The target was large ribosomal subunit protein uL10 from Thermoanaerobacter sp., a component of the ribosomal stalk. The site spanned several helices and their neighbouring strands and loops, with exposed nonpolar side chains set among charged ones. The binder was a nanobody, and numbering runs sequentially along each chain instead of following an antibody scheme.

Target sequence: MGTAKEKKQQIVAEFKDKLSRAQTVIFSNFSGLTVEDDTILRRKFREANSEYKVYKNTLMTIAAKELGYGDDLIKYFEGPTSVAFGYDDPVAPAKVLVEFMKDHKGIELKAGLVNGKLVTVEEIKALAELPSREELVAKALGSMKAPITNLVFVLSGTLRSLLYALNAVKEKKQAEA

Starting nanobody: AVQLQASGGGFVQPGGSLRLSCAASGFELKYFDMGWFRQAPGKEREFVSAIDRRNGNTYYADSVKGRFTISRDNSKNTVYLQMNSLRAEDTATYYCARGKPEYYDEPDIESLYDVWGQGTQVTVSS

Predicted starting complex, target first:
């Protein structure tokens, strides 16, 4: 039987783990959701193999600070906050939320993280317009003129590996000069 | 306090091997990208290797690829750099660093890291 302090510590550890492992994290204000709408939204996330959970702002703040996040993110931990996590499909959480918002008025986007980059509401909406990773792969296989393939690499963290590769090329050129 | 302690440096002959360790305290290693950098006297600090927190992918500067291997042991809260086939050019102070949880579009590779260890000296000399 765990104490209240131990339960809070477990929640902080859980959030830290999910936040550090997820490719996409989306924070929303859900204050206007009815119980019925909340049930529908949770089903849609389940169908999309994405996670959706409500956390207390104080516990999210503790976890984020321990991971080194600053006020640029933490400022969004005000009011009722729900969190969507995408691990394998970086587009899925955005698609679920943006499509749900078309028919339901109880939820508003706050901000997100995509492979370590803080993204705005407009960027989340743009992410929702992209095909899923499975669809992007299918499009690339079916068309030589599918420019969306590069976005899959960016969304999967390829940008960081490109930075490492560009640094190596820069160092090689400096050594040859 | 959040700290990184690099160790395992020393003197070694060309072609030799060393294994560097970087022990983390005050935070859990598994939540962060980790990297190694080095700085020779009179030169700018340069990237050596990194390991990604999510998938464990590793990255290497071209000058060390094939000779150095980064790894980590989350149970010991320690990251390692195995250095084989050492050359005189590898002589430097080696630093470990903890990656930021988030980053911006301005890509200075060092700016991806927010906590730096004290260095450990590696000297490769015949």
């Amino acid at each position: 039987m765990g104490t209240a302090k131990e339960k809070k510590q477990q929640i902080v550890a859980e959030f830290k783990d999910k936040l550090s492992r997820a490719q996409t994290v989306i924070f929303s204000n859900f204050s206007g959701l009815t119980v019925e709408d909340d049930t529908i939204l949770r089903r849609k996330f389940r169908e999309a193999n994405s996670e959706y959970k409500v956390y207390k702002n104080t516990l999210m703040t503790i976890a984020a600070k321990e991971l080194g996040y600053g006020d640029d993110l933490i400022k969004y931990f005000e009011g009722p906050t729900s969190v969507a996590f995408g691990y394998d499909d970086p587009v899925a959480p955005a698609k679920v939320l943006v499509e749900f918002m078309k028919d339901h008025k109880g939820i508003e986007l706050k901000a997100g993280l995509v492979n370590g980059k803080l993204v705005t509401v407009e960027e989340i909406k743009a992410l929702a317009e992209l095909p899923s990773r499975e669809e992007l792969v299918a499009k690339a296989l079916g068309s030589m003129k599918a420019p969306i393939t590069n976005l899959v690499f960016v969304l999967s963290g390829t940008l960081r590996s490109l930075l490492y590769a560009l640094n190596a090329v820069k160092e090689k050129k400096q050594a040859e000069a | 306090a959040v700290q990184l302690q690099a160790s395992g440096g020393g003197f070694v002959q060309p072609g030799g091997s060393l294994r560097l360790s970087c022990a983390a305290s005050g935070f859990e290693l598994k939540y962060f990208d980790m990297g190694w950098f080095r700085q020779a006297p009179g030169k700018e600090r340069e990237f050596v290797s990194a390991i990604d927190r999510r998938n464990g992918n590793t990255y290497y500067a071209d000058s060390v690829k094939g000779r150095f291997t980064i790894s980590r042991d989350n149970s010991k809260n320690t990251v390692y750099l195995q250095m084989n086939s050492l050359r005189a050019e590898d002589t430097a102070t080696y630093y470990c660093a903890r990656g930021k949880p988030e980053y911006y579009d301005e890509p200075d590779i060092e700016s991806l890291y927010d906590v730096w260890g004290q260095g450990t000296q590696v000297t490769v000399s015949s």

All structures and changes in binding described here were computed, and none was measured in an experiment. Each mutant was made from the best design so far and compared with it. Edits always refer to binder residues.

The first mutant, F32L in CDR1, was predicted to weaken binding. The phenylalanine had rested against target L67. Leucine is also nonpolar but smaller, and may have filled that space less well, although the mutant could not be placed reliably on the target.

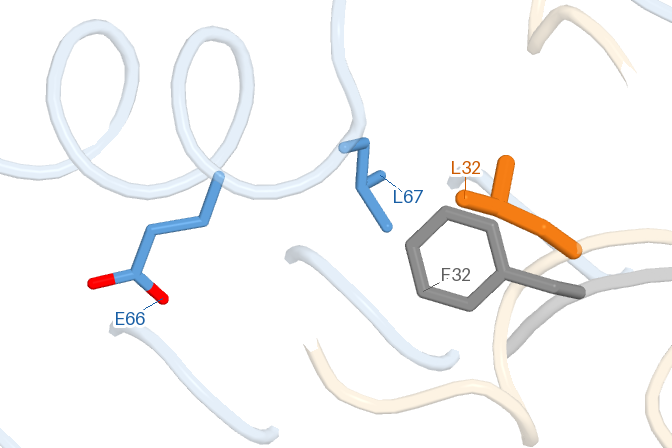
F32L beside target E66 and L67, with the old side chain in gray, the new one in orange and target residues in blue. Only one of the repeated predictions is pictured each time, with dashes for its possible hydrogen bonds; a bond that most other predictions lack is treated as absent in the text.

With R53H/P101S, in CDR2 and CDR3, predicted binding was reduced. Binder R53 had lain against target S20 and hydrogen-bonded to its backbone, while binder P101 had met target G68 and Y69. Histidine has less reach than arginine, and serine lacks proline's rigidity, so either could have been responsible. The new complex was too uncertain to tell.

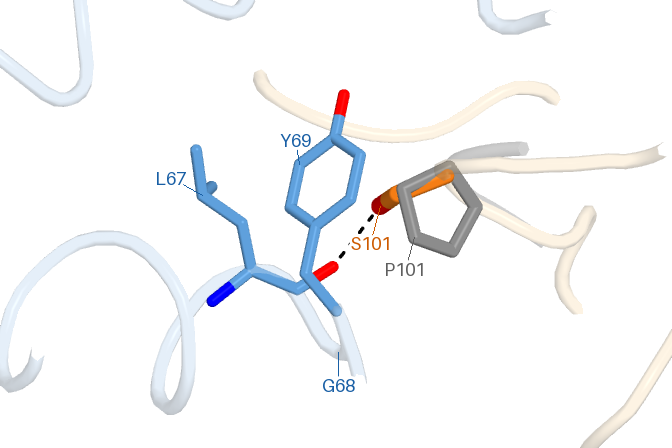
The P101S edit with target L67, G68 and Y69.

D33Q, in CDR1, lowered predicted binding. The aspartate had formed a salt bridge with target R160. No dependable structure emerged, but glutamine is neutral, so the loss of this charge pairing was the likely cost.

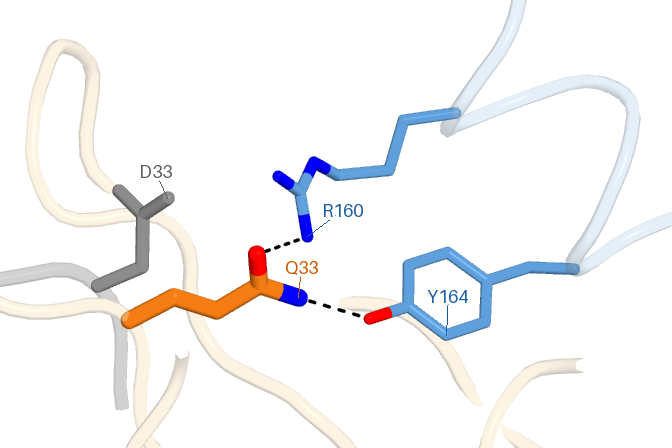
D33Q near target R160 and Y164.

Y31Q was predicted to weaken binding greatly. This CDR1 tyrosine had spread across target K16, D17, S20 and L67, bridging two helices. Glutamine has no broad ring to cover such a surface, which may explain why the mutant lacked a well-defined position on the target.

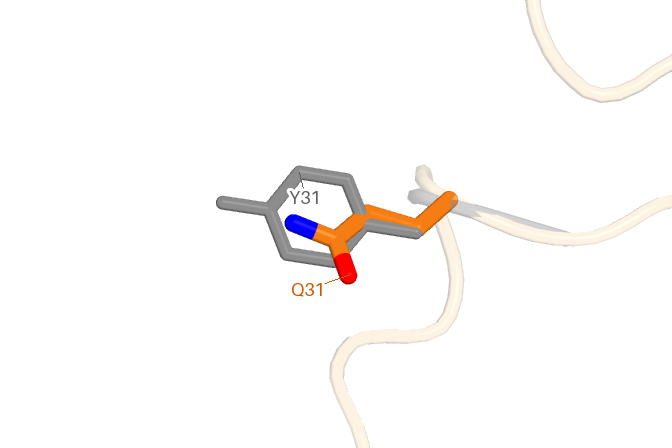
Y31Q, with the old binder laid onto the new pose and no target residue near enough to draw.

The CDR3 mutant K100Y/Y103G sharply reduced predicted binding. Binder K100 had made no consistent contact, whereas binder Y103 had pressed against target G116, their backbones joined by a hydrogen bond. Glycine could have loosened that segment, or the new tyrosine could have crowded the loop. The uncertain model did not separate these possibilities.

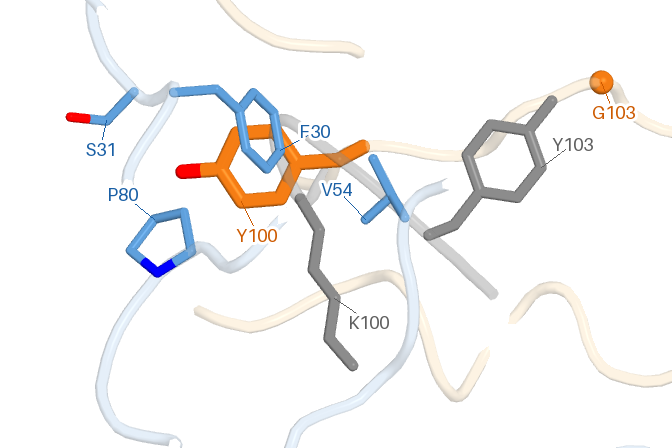
K100Y/Y103G with target F30, S31, V54 and P80, the old binder laid onto the new pose.

R53S, in CDR2, was expected to weaken binding. Its contacts could not be read with confidence, but serine was probably too short to replace arginine's hydrogen bond to the backbone of target S20. Unlike the earlier paired edit, this mutant showed that binder R53 mattered to the prediction in its own right.

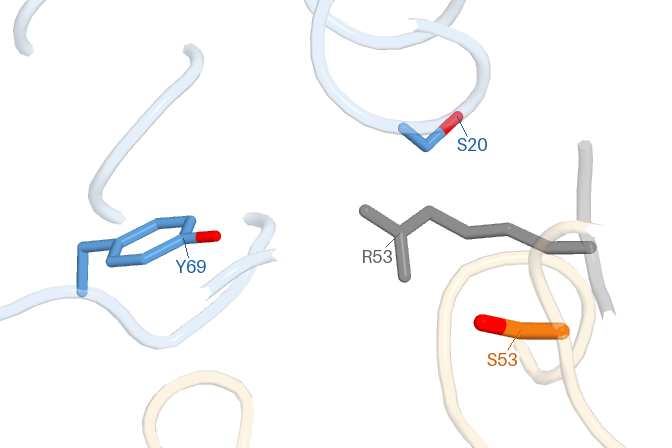
R53S with target S20 and Y69.

Y59W/Y113F, in CDR2 and CDR3, left predicted binding essentially unchanged. Tryptophan stayed against target Y164 but lost contact with S161. Phenylalanine, lacking a hydroxyl, gave up the hydrogen bond to target Y164 and only grazed it. Elsewhere, binder E28 and R38 gained salt bridges to target K16 and E171, while the one between binder D105 and target K117 disappeared. Gains and losses may have cancelled, and the starting design remained the best so far.

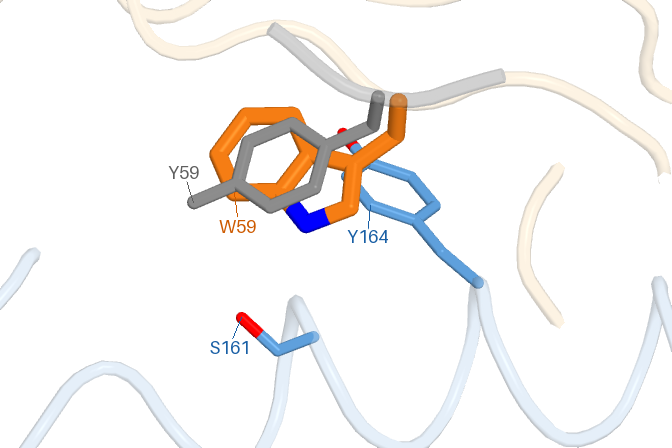
The Y59W edit beside target S161 and Y164.

I109P, in CDR3, was predicted to strengthen binding. Proline touched target Y164 and N167 just as isoleucine had, so its own contacts did not explain the gain. Its ring restricts the backbone and may have steadied the loop, in which binder L112 now also reached target Y164. The gain came although binder D105 lost its salt bridge and binder E102 lay near the similarly charged target D72. I109P was carried forward.

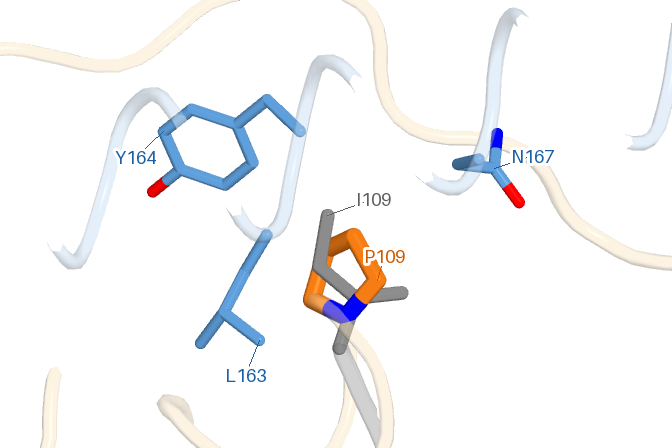
I109P with target L163, Y164 and N167.

Predicted binding fell with R54N, in CDR2. The arginine had leaned on target R21 and N115, while also lying near the positive charge of target R160. Asparagine removed that potential repulsion, so the long side chain's packing was presumably worth more than its charge cost. The mutant's placement was too doubtful to confirm this.

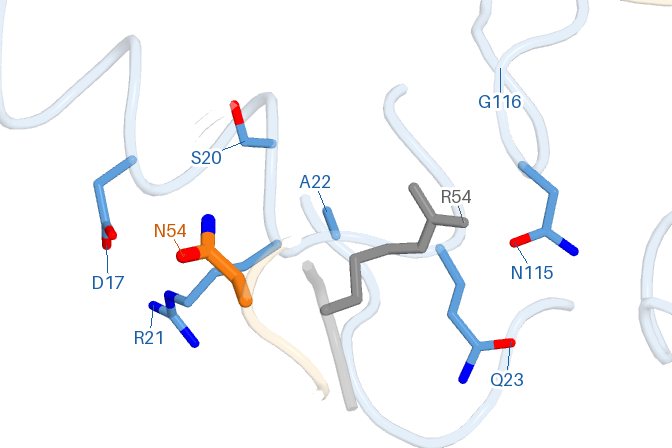
R54N among target residues including S20, R21, Q23 and N115.

Y31D, in CDR1, caused a large drop in predicted binding. The ring that had covered target K16, D17, S20 and L67 was gone, and no reliable arrangement was found. Aspartate might have been repelled by target D17, but neutral glutamine had also fared badly, making loss of the ring the simpler explanation.

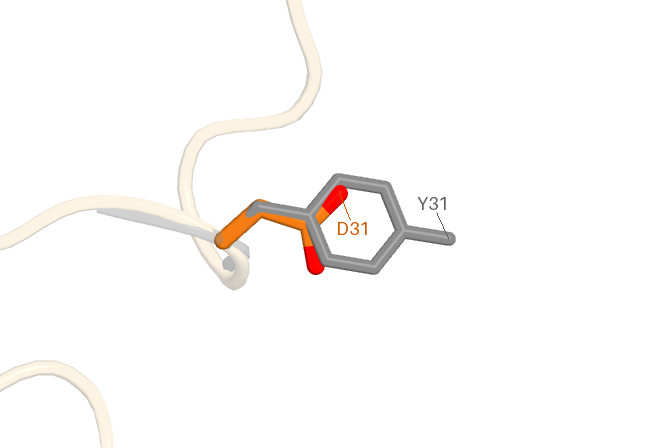
Y31D, with the old binder overlaid on the new pose and no target residue close enough to show.

E102W/Y103L, in CDR3, was predicted to weaken binding severely. Binder E102 had sat against target Y69, next to the backbone hydrogen bond between binder Y103 and target G116. Bulky tryptophan might not have fitted, or leucine might have been a poor substitute for tyrosine. With both changed and the complex poorly defined, the cause remained open.

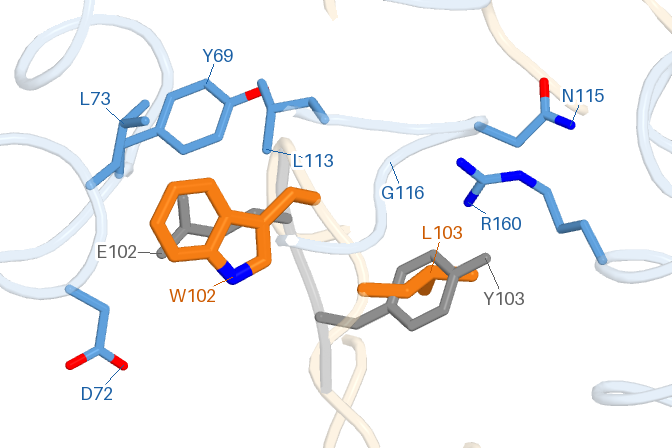
E102W/Y103L with target residues including Y69, D72, L113, G116 and R160.

For E102I/D108N, both in CDR3, predicted binding was improved. Isoleucine kept the contact with target Y69, added one with L113 and removed a negative charge from beside target D72. Binder position 108 had no lasting contact before or after. A better match to this nonpolar patch was thus a plausible explanation, though neither edit was tested alone. Both joined I109P in the best design so far.

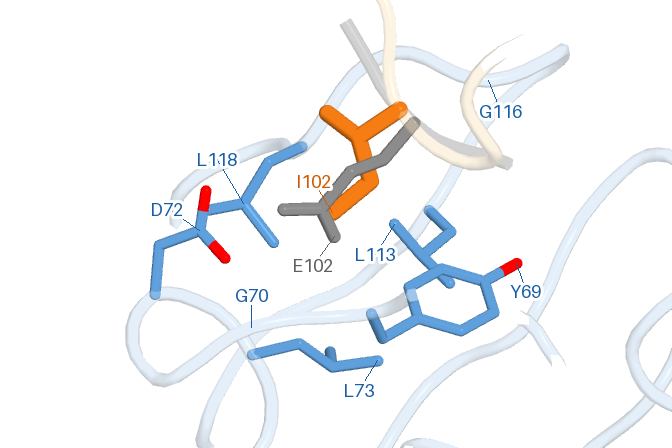
The E102I edit among target residues including Y69, D72, L73 and L113.

Y103L alone made no appreciable difference to predicted binding. Leucine preserved the backbone hydrogen bond and packing with target G116, while losing contact with R160. A backbone bond does not require an aromatic side chain, which may explain the tolerance. This pointed to tryptophan as the problem in E102W/Y103L, although the surrounding sequence differed. The mutant was not kept.

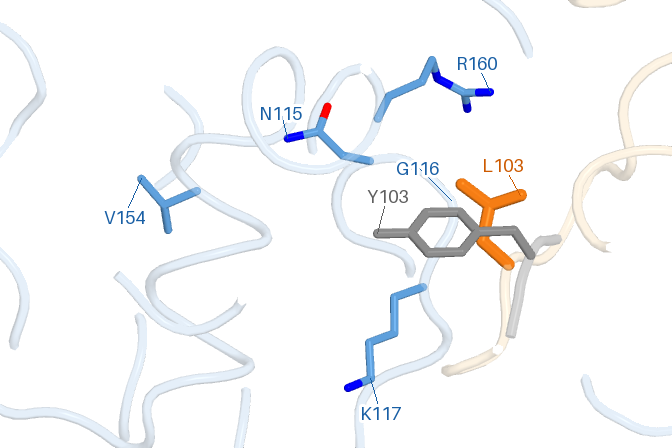
Y103L with target N115, G116, K117, V154 and R160.

With P109V, in CDR3, predicted binding stayed about the same. Valine retained the contacts with target Y164 and N167 and added L163. Since it matched proline without having a ring, the earlier gain over isoleucine may have reflected smaller size as much as rigidity. Proline stayed in place.

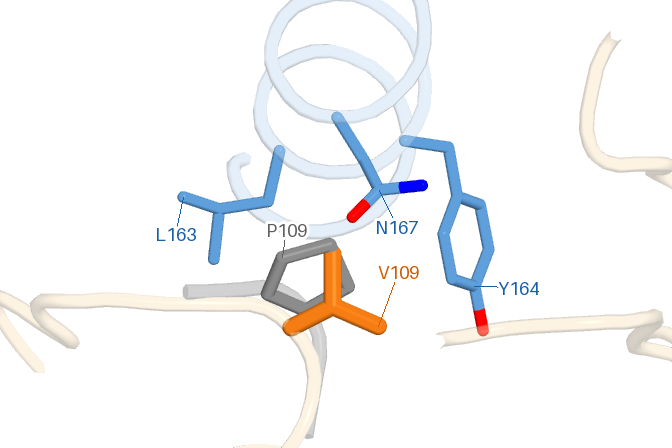
P109V beside target L163, Y164 and N167.

The CDR3 pair P101T/Y103L left predicted binding roughly level. Proline had touched target G68 and Y69, whereas threonine kept Y69 and hydrogen-bonded to the backbone of target L67. Leucine maintained the backbone bond to target G116. Threonine's new bond may have offset lost packing, and neither edit was adopted from this mutant.

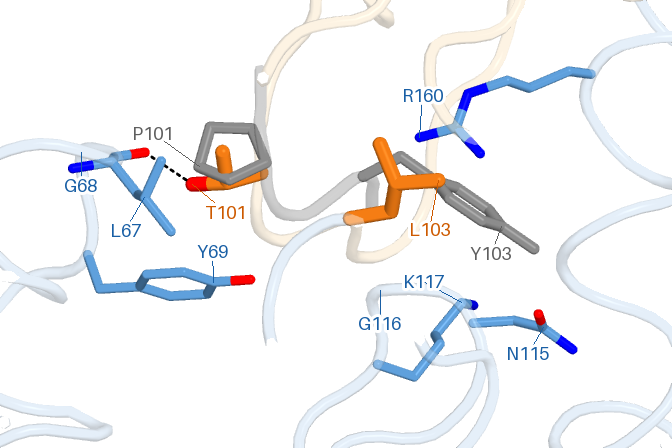
P101T/Y103L with target residues including L67, G68, Y69 and G116.

Y103L/P107K, also in CDR3, was predicted to strengthen binding. Leucine kept the backbone bond to target G116 and lay against target L159 and R160. Binder D33 gained packing with that arginine, and the positive charge of binder R54 was no longer close to it. Lysine, like the proline before it, only brushed target L163. Because Y103L alone had been neutral, P107K or the combination probably helped indirectly, perhaps by letting the loop settle differently. Both edits were kept.

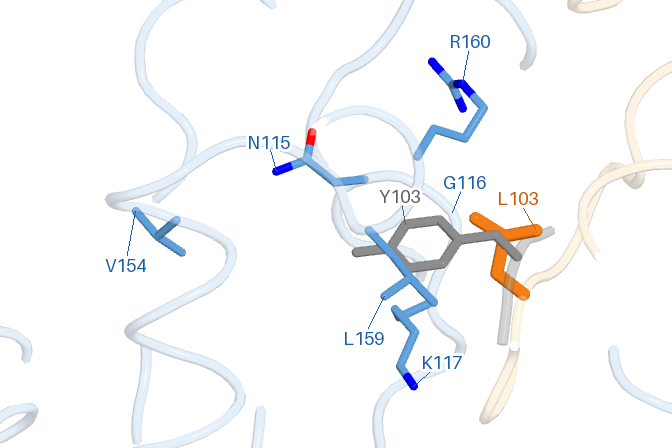
The Y103L edit with target residues including G116, L159 and R160.

The best design overall combined E102I/Y103L/P107K/D108N/I109P, all in CDR3. Its predicted binding was greatly improved over the start, although its interface was modelled with only moderate confidence.

Final nanobody: AVQLQASGGGFVQPGGSLRLSCAASGFELKYFDMGWFRQAPGKEREFVSAIDRRNGNTYYADSVKGRFTISRDNSKNTVYLQMNSLRAEDTATYYCARGKPILYDEKNPESLYDVWGQGTQVTVSS

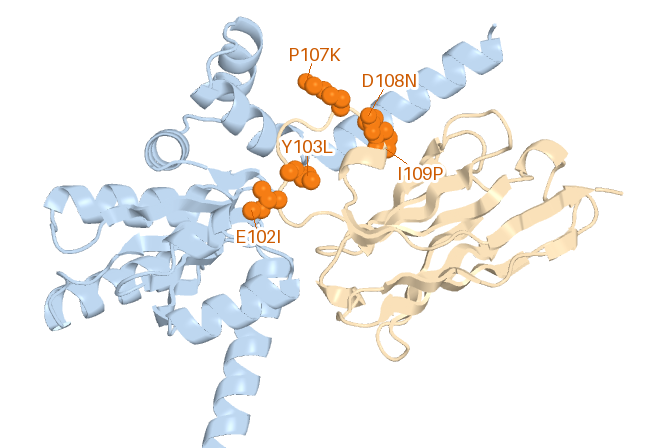
The whole final complex, with the target in pale blue, the binder in pale orange and side chains that differ from the start as orange spheres.

Taken together, the predictions favored keeping the binder's CDR1 and CDR2 anchors. These were an aromatic ring at 31 across target K16, D17, S20 and L67, phenylalanine at 32 against target L67, an acid at 33 paired with target R160, and long arginines at 53 and 54 reaching target S20 and R21. Target Y164 was another focus of the interface, surrounded by binder F47, A50, Y59, P109, L112 and Y113.

In CDR3, the predictions favored a medium-sized nonpolar side chain at 102 against target Y69 and L113, and a compact proline or valine at 109. Binder position 103 accepted tyrosine or leucine with the backbone bond to target G116 intact, and leucine did best alongside lysine at 107. The changes to avoid were, above all, replacing the ring at binder position 31 with a smaller polar group, then shrinking 32, neutralizing 33 or shortening 53 and 54. Tryptophan at 102 and glycine at 103 also looked unfavorable, though each was seen only with a second edit.